Interviewer: The target is a DUF1508 domain-containing protein from Gammaproteobacteria, possibly just one domain of it. Its sequence is: MVMFWPVQQELNCINGDGSILGKIQFDAKHNTYVFSADNEQVVLSASEDASIKQKLAKLVSGHEIIPMQDDD

The starting binder is an antibody Fv: VH: QITLKESGPTLVKPTQTLTLTCSFSGFDLSFTTYDVGWIRQPPGKALEWLALIDVLDRPSHTTSLKTRLTISKDTSKNQVVLTMTNMDPVDTATYYCARLDISIVTKSLRDMIWGQGTTVTVSS VL: ELVLTQPPSVSAAPGQKVTISCSGSSSKMRSLAISWYQQLPGTAPKLLIYDNSKRRSGIPDRFSGSKSGTSATLGITGLQTGDEADYYCGTYDSSVSGMVFGGGTELTVL

Predicted structure:
């Protein structure tokens, strides 16, 4: 029997101006969530940095999940 | 105002296990965006890094002491706990906890707030 | 493993300038941000400088920091007797998820 689980969904991290800061993805190799900046020029404000860390902590602990989206 | 306070025994006998607690005021450890670390300083000597627990609750320990150190977070008590086994007189030091702000992009320190320290003497 | 080396002591007269060096043992230091700490006698250390050259809020501008290659420098101008302290350089090394500190420098104001 073979079971297939979907790859964990990702979250775009978008600031108040609508600019993409990066994304959070599930890292199946290490069984955790990771943040990746959108490009090498991204600079996070202290509040943006803190918000992304807190989101990661909630995802890693299981207090939040990435919802499945239906693109139909 | 954010403060950190170390507590635990001031005198420990050789071979005993030391347990130190870092208590936070003005700051909530639940889903914190800061790492918490422990540093010690023998009398008249340099600062020595011991251990860290990061924003994802992952511990790390200085290599030379990793088999003797355990670090954990108790969010219900708003505390971080350091345990060090098999104490020896050379472990006599002031022990500090600290709160670290590490950038998620650059992985560099942006701020560090230290507790006042607690002095532990290990004497037979 | 990165080692940060500082002179054991420095001294200067009130009103003068002093610099304290921090030399890294490996090229890894080029990519690491250096921080500086003041430890007044009988007290906990406090952060002065982070990210090589940025002052923590509330630190007077007579404290400055710089880094070039594998060497970092703390500068203190207008020395005051209250500046007598031990000074440490340090860095967060993400490859080991921990801090590395220099051996410390004792500043005497004569």
């Amino acid at each position: 029997m073979v079971m297939f689980w979907p790859v964990q969904q990702e979250l775009n991290c978008i600031n108040g101006d609508g600019s993409i800061l990066g994304k959070i993805q599930f890292d199946a190799k290490h069984n955790t969530y990771v943040f990746s900046a959108d490009n090498e020029q991204v600079v996070l404000s202290a509040s943006e940095d803190a918000s992304i860390k807190q989101k990661l902590a909630k995802l890693v602990s299981g207090h939040e999940i990435i919802p499945m989206q239906d693109d139909d | 105002q954010i403060t950190l306070k170390e507590s635990g025994p001031t005198l420990v006998k050789p071979t005993q296990t030391l347990t130190l607690t870092c208590s936070f005021s003005g700051f909530d450890l639940s889903f914190t965006t800061y790492d918490v670390g422990w540093i010690r300083q023998p009398p008249g000597k340099a600062l020595e890094w011991l251990a860290l627990i990061d924003v994802l609750d992952r511990p790390s320990h200085t290599t030379s002491l990793k088999t003797r150190l355990t670090i954990s977070k108790d969010t219900s008590k708003n505390q971080v706990v350091l345990t060090m086994t098999n104490m020896d007189p050379v472990d006599t030091a002031t022990y500090y906890c600290a709160r670290l702000d590490i950038s998620i992009v650059t992985k560099s320190l942006r701020d560090m707030i230290w507790g006042q320290g607690t002095t532990v003497t290990v004497s037979s | 493993e990165l080692v940060l080396t500082q002179p054991p002591s420095v001294s200067a007269a009130p009103g003068q300038k002093v610099t304290i060096s921090c030399s890294g043992s490996s090229s890894k230091m080029r990519s690491l941000a250096i921080s500086w700490y003041q430890q007044l006698p009988g007290t906990a250390p406090k952060l002065l400088i982070y990210d090589n050259s940025k002052r923590r809020s509330g630190i007077p501008d007579r404290f400055s920091g710089s880094k070039s290659g594998t060497s970092a420098t703390l500068g203190i101008t207008g020395l005051q007797t209250g500046d007598e302290a031990d000074y440490y350089c340090g860095t967060y090394d993400s490859s080991v998820s921990g801090m590395v500190f220099g051996g410390g420098t004792e500043l005497t104001v004569l």

Where does it sit on the target?

Designer: Mainly along a helix, from target Asp49 to Val60, and against nearby target Phe35, Leu44 and His63. The contacts come from the three heavy-chain CDR loops. H: and L: mark the antibody's heavy and light chains, each numbered sequentially. Every structure and outcome here is a computed view of the interface, not a laboratory measurement.

Interviewer: Each variant is compared with the parent, the best design so far. What does H:Ser103Asp do in CDR-H3?

Designer: Predicted binding is about the same, so the parent stays. Serine only grazes target Asp49 and Lys53, while aspartate puts a negative charge near that of Asp49. Elsewhere, H:Val105 gains contact with target Ala37, and H:Thr33 loses its packing against target Gln54. These changes may roughly cancel.

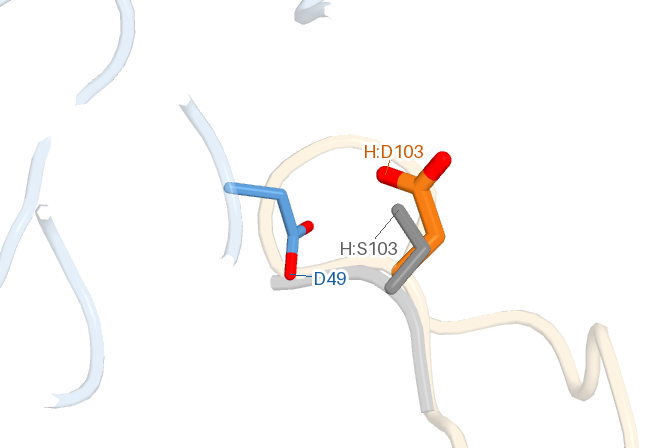
H:Ser103Asp beside target Asp49, with the old side chain gray, the new one orange and the target blue. These views use one predicted model apiece and draw its polar contacts as dashes; only those that persist from model to model count as bonds in the text.

Interviewer: And next door, H:Ile102Gly?

Designer: That is expected to be a weaker binder. The isoleucine makes a backbone hydrogen bond with target Lys53, whereas the glycine variant cannot be placed reliably. Glycine's flexibility may loosen the backbone that supports this bond.

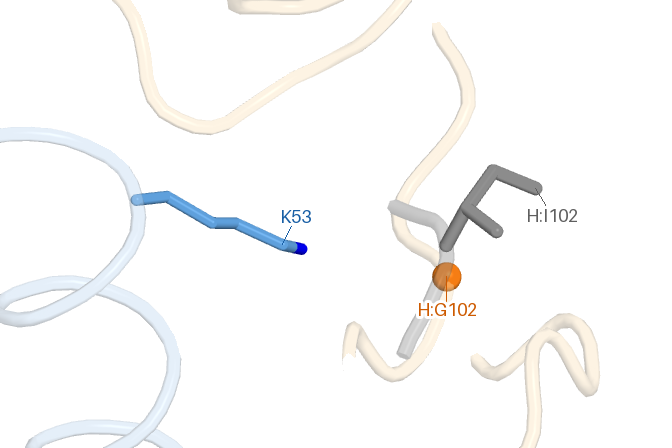
H:Ile102Gly with target Lys53.

Interviewer: What about H:Ile104Arg, in the same loop?

Designer: Predicted binding is much weaker. Isoleucine rests against target Phe35, Asp49 and Lys53, with a backbone hydrogen bond to Asp49. Arginine yields no dependable arrangement. A long, charged side chain probably suits the greasy surface by Phe35 poorly, even with an acid nearby.

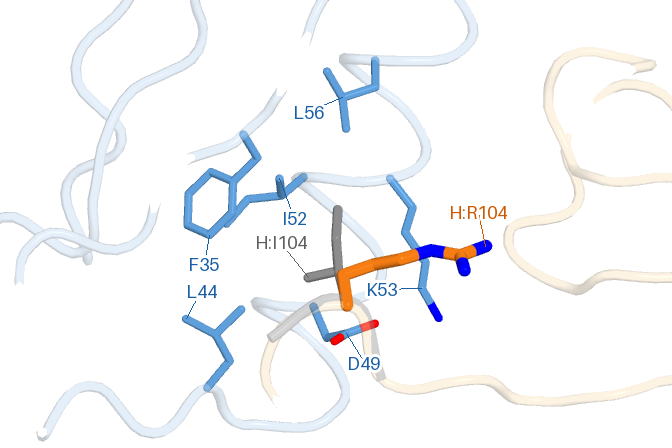
H:Ile104Arg laid onto the parent's pose, among target residues including Phe35, Asp49 and Lys53.

Interviewer: How does H:Ile102Arg fare?

Designer: Predicted binding is essentially unchanged, and the parent keeps isoleucine. The backbone hydrogen bond with target Lys53 survives, which suggests that this contact does not need isoleucine's particular side chain.

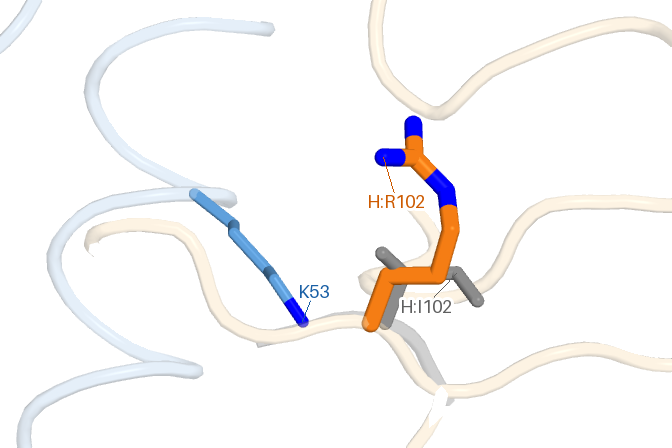
H:Ile102Arg with target Lys53.

Interviewer: And H:Ile104Lys?

Designer: It is expected to be a far weaker binder. Where isoleucine lies against target Phe35, lysine leaves the complex without a trustworthy structure. As with arginine, the likely cost is pushing a charge into a partly nonpolar site.

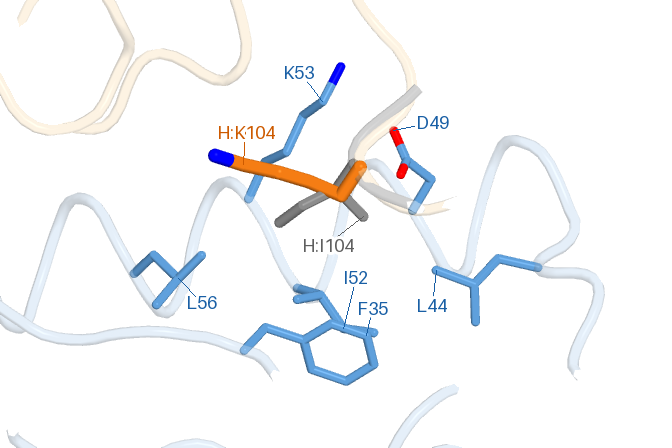
H:Ile104Lys among target residues including Phe35, Asp49 and Lys53.

Interviewer: What happens with H:Ile104Tyr?

Designer: Modelled binding is much weaker here too, and no reliable contacts replace those of isoleucine. Tyrosine is uncharged, so charge cannot be the whole story. Its rigid ring and hydroxyl may simply not fit beside target Phe35.

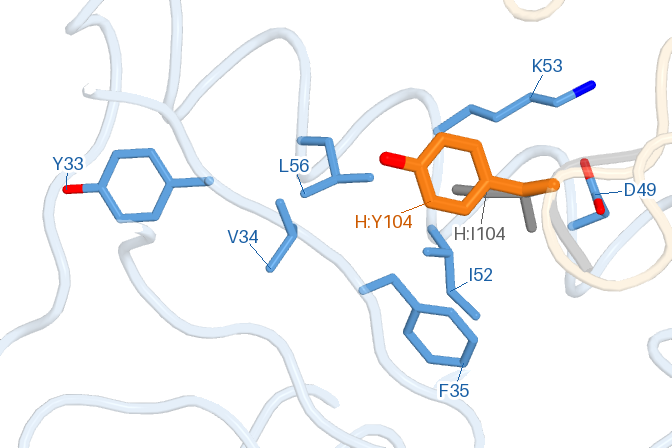
H:Ile104Tyr among target residues including Tyr33, Phe35 and Ile52.

Interviewer: And H:Ile102Tyr?

Designer: Predicted binding is far weaker. The placement becomes uncertain, and with it the hydrogen bond to target Lys53. Since flexible arginine is tolerated here, the trouble may be the ring's shape more than size alone.

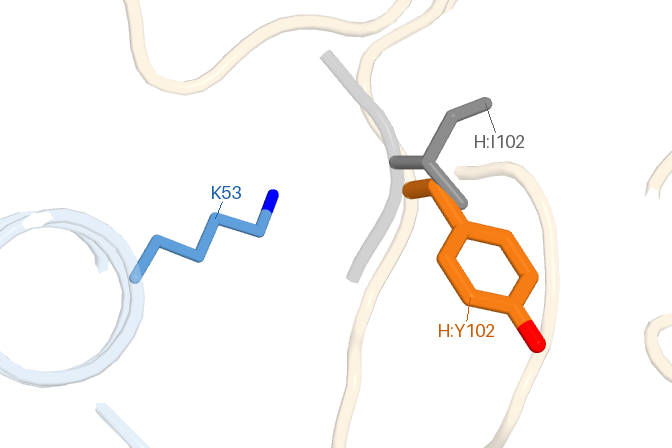
H:Ile102Tyr with target Lys53.

Interviewer: What does H:Ser103Pro do?

Designer: Predicted binding is stronger, and this variant becomes the parent. Like serine, proline only brushes target Asp49 and Lys53. H:Phe31 loses its backbone hydrogen bond to target Gln54, H:Thr33 stops packing against that residue, and H:Ile104 stops packing against target Asp49. The contacts therefore don't explain the gain. Proline restricts the backbone, so it may hold the loop in a useful shape.

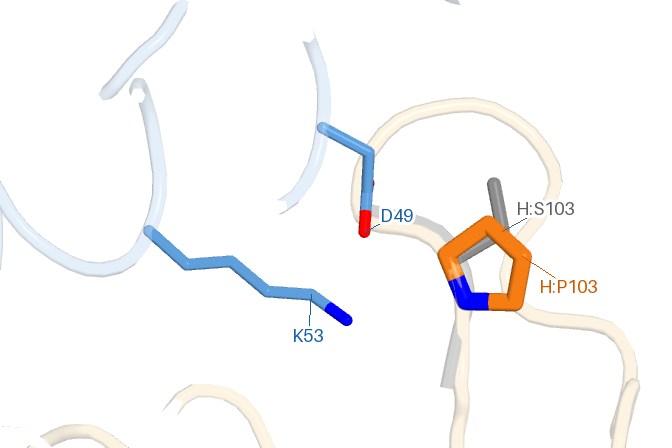
H:Ser103Pro with target Asp49 and Lys53.

Interviewer: Further along the loop, what about H:Val105Leu?

Designer: This is expected to be a stronger binder, and the edit is carried forward with the proline. Valine touches only target Leu44, but leucine, one carbon larger, also reaches target Phe35 and Ala37. It plausibly fills this hydrophobic patch better. Meanwhile, H:Arg110 gains contact with target Ala46, and H:Ile104 gives up its packing against target Lys53.

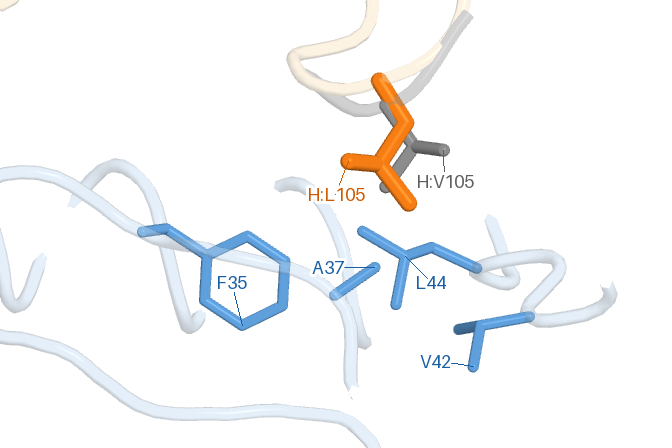
H:Val105Leu with target Phe35, Ala37, Val42 and Leu44.

Interviewer: How does H:Asp101Gln, also in CDR-H3, compare?

Designer: Predicted binding is weaker. The aspartate forms a salt bridge with target Lys53, although it also lies near the negative target Asp49. Glutamine makes no lasting contact. H:Arg110 also loses its salt bridge to target Asp49, its contact with Ala46 and its closeness to the positive Lys53. The two salt bridges seem to work together and to outweigh the neighbouring repulsions.

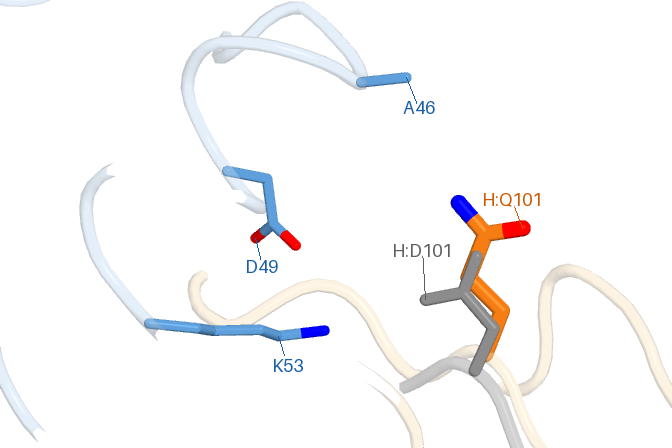
H:Asp101Gln with target Ala46, Asp49 and Lys53.

Interviewer: And H:Pro103Asp?

Designer: The variant is expected to be a weaker binder, so proline stays. Its light touch gives way to a negative charge near target Asp49. H:Ile104 regains packing against target Asp49 and Lys53, while H:Arg110 loses target Ala46. Because aspartate is level with serine in the earlier comparison, losing proline's rigidity may matter more than adding the charge.

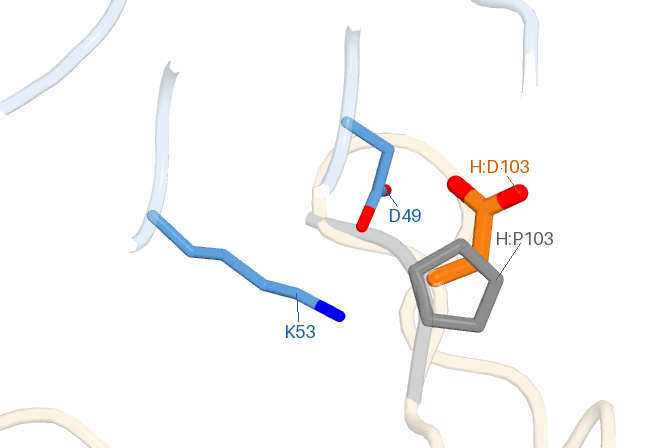
H:Pro103Asp with target Asp49 and Lys53.

Interviewer: Over in CDR-H1, what does H:Ser30Leu do?

Designer: It leaves predicted binding about where it is, and is not kept. Neither side chain has a consistent contact with the target. Neighbouring H:Phe31 picks up packing against target Gln54, with no evident benefit.

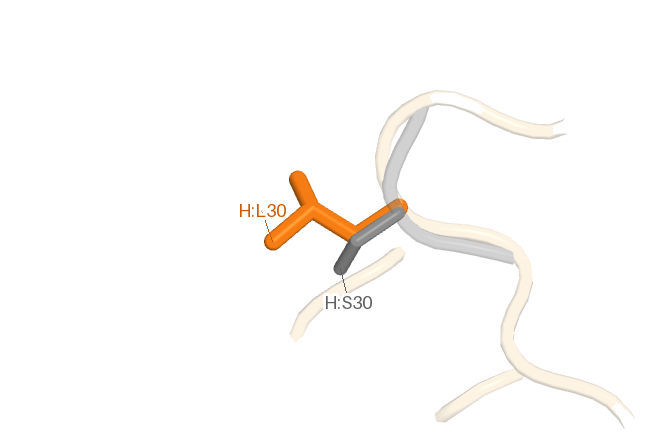
H:Ser30Leu, with no target residue near enough to draw.

Interviewer: What about H:Leu105Trp?

Designer: Predicted binding is much weaker. Leucine nestles against target Phe35, Ala37 and Leu44, but the tryptophan variant has no convincing placement. The patch seems to have room for a little more than valine, though not for a double ring.

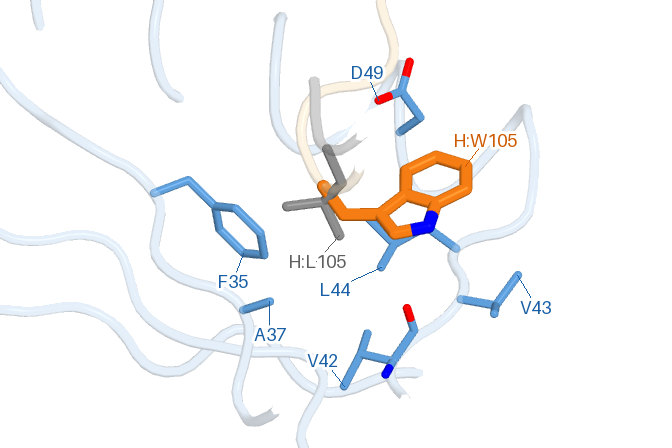
H:Leu105Trp among target residues including Phe35, Ala37 and Leu44.

Interviewer: And H:Ile102Val?

Designer: It is expected to bind about as well as the parent, which stays. Valine keeps the backbone hydrogen bond with target Lys53, and H:Ile104 regains packing against that lysine. Valine branches next to the backbone as isoleucine does, so it probably supports a similar loop shape.

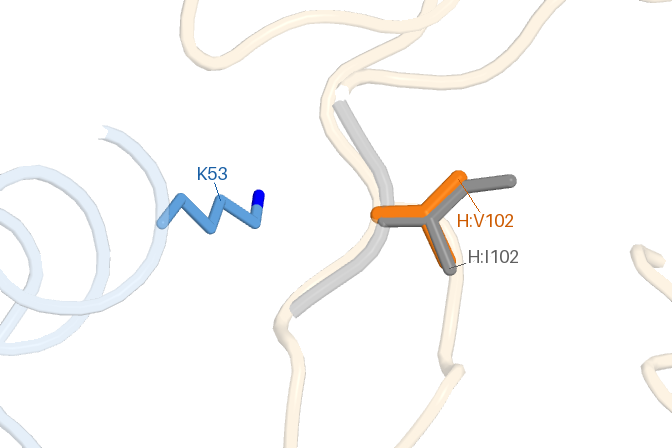
H:Ile102Val with target Lys53.

Interviewer: How does H:Thr33Val fare in CDR-H1?

Designer: There is no real change in predicted binding, so threonine remains. Both residues lie against target Ala50, Lys53 and Gln54 and make a backbone hydrogen bond with Lys53. Their shapes are alike, and the hydroxyl appears dispensable.

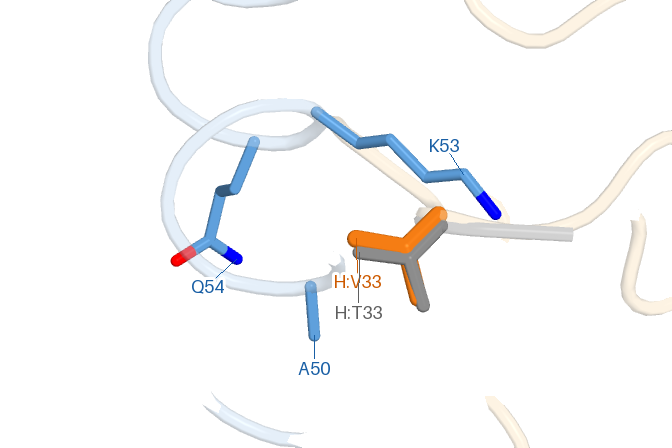
H:Thr33Val with target Ala50, Lys53 and Gln54.

Interviewer: Which design is best overall?

Designer: The one carrying H:Ser103Pro and H:Val105Leu. Its predicted binding is far stronger than the starting design's, with moderate confidence in the modelled interface. Its sequence is: VH: QITLKESGPTLVKPTQTLTLTCSFSGFDLSFTTYDVGWIRQPPGKALEWLALIDVLDRPSHTTSLKTRLTISKDTSKNQVVLTMTNMDPVDTATYYCARLDIPILTKSLRDMIWGQGTTVTVSS VL: ELVLTQPPSVSAAPGQKVTISCSGSSSKMRSLAISWYQQLPGTAPKLLIYDNSKRRSGIPDRFSGSKSGTSATLGITGLQTGDEADYYCGTYDSSVSGMVFGGGTELTVL

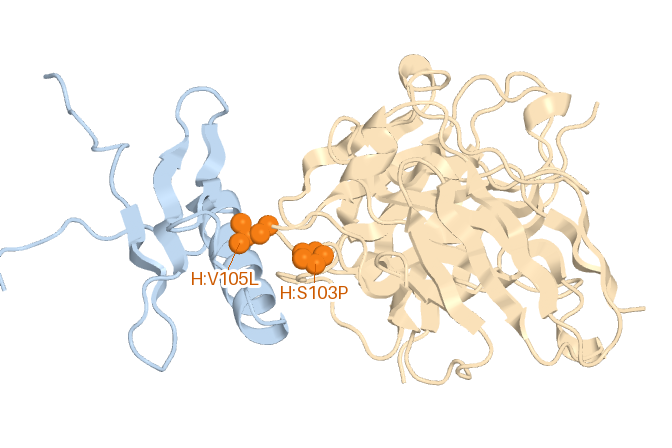
The whole final complex, with the target pale blue, the binder pale orange and the side chains that differ from the start as orange spheres.

Interviewer: So what does this target want from a binder?

Designer: The predictions favor a CDR-H3 that brings medium-sized aliphatic side chains to the patch around target Phe35, with isoleucine at H:104 and leucine at H:105. They favor complementary charges on the helix, H:Asp101 facing target Lys53 and H:Arg110 facing target Asp49. Proline is preferred at H:103, perhaps for stiffness, while isoleucine, valine and arginine all preserve the backbone bond at H:102.

The other loops also cover the helix. H:33 accepts threonine or valine. H:Phe31 lies against target Ala57, Lys58 and His63, and H:Leu56 in CDR-H2 against target Leu56, Ala57 and Val60, though no variant tests either position.

The predictions argue most strongly against aromatic bulk at H:102, H:104 or H:105 and long, positive side chains at H:104. They also disfavor glycine at H:102 and trading the acid at H:101 for glutamine.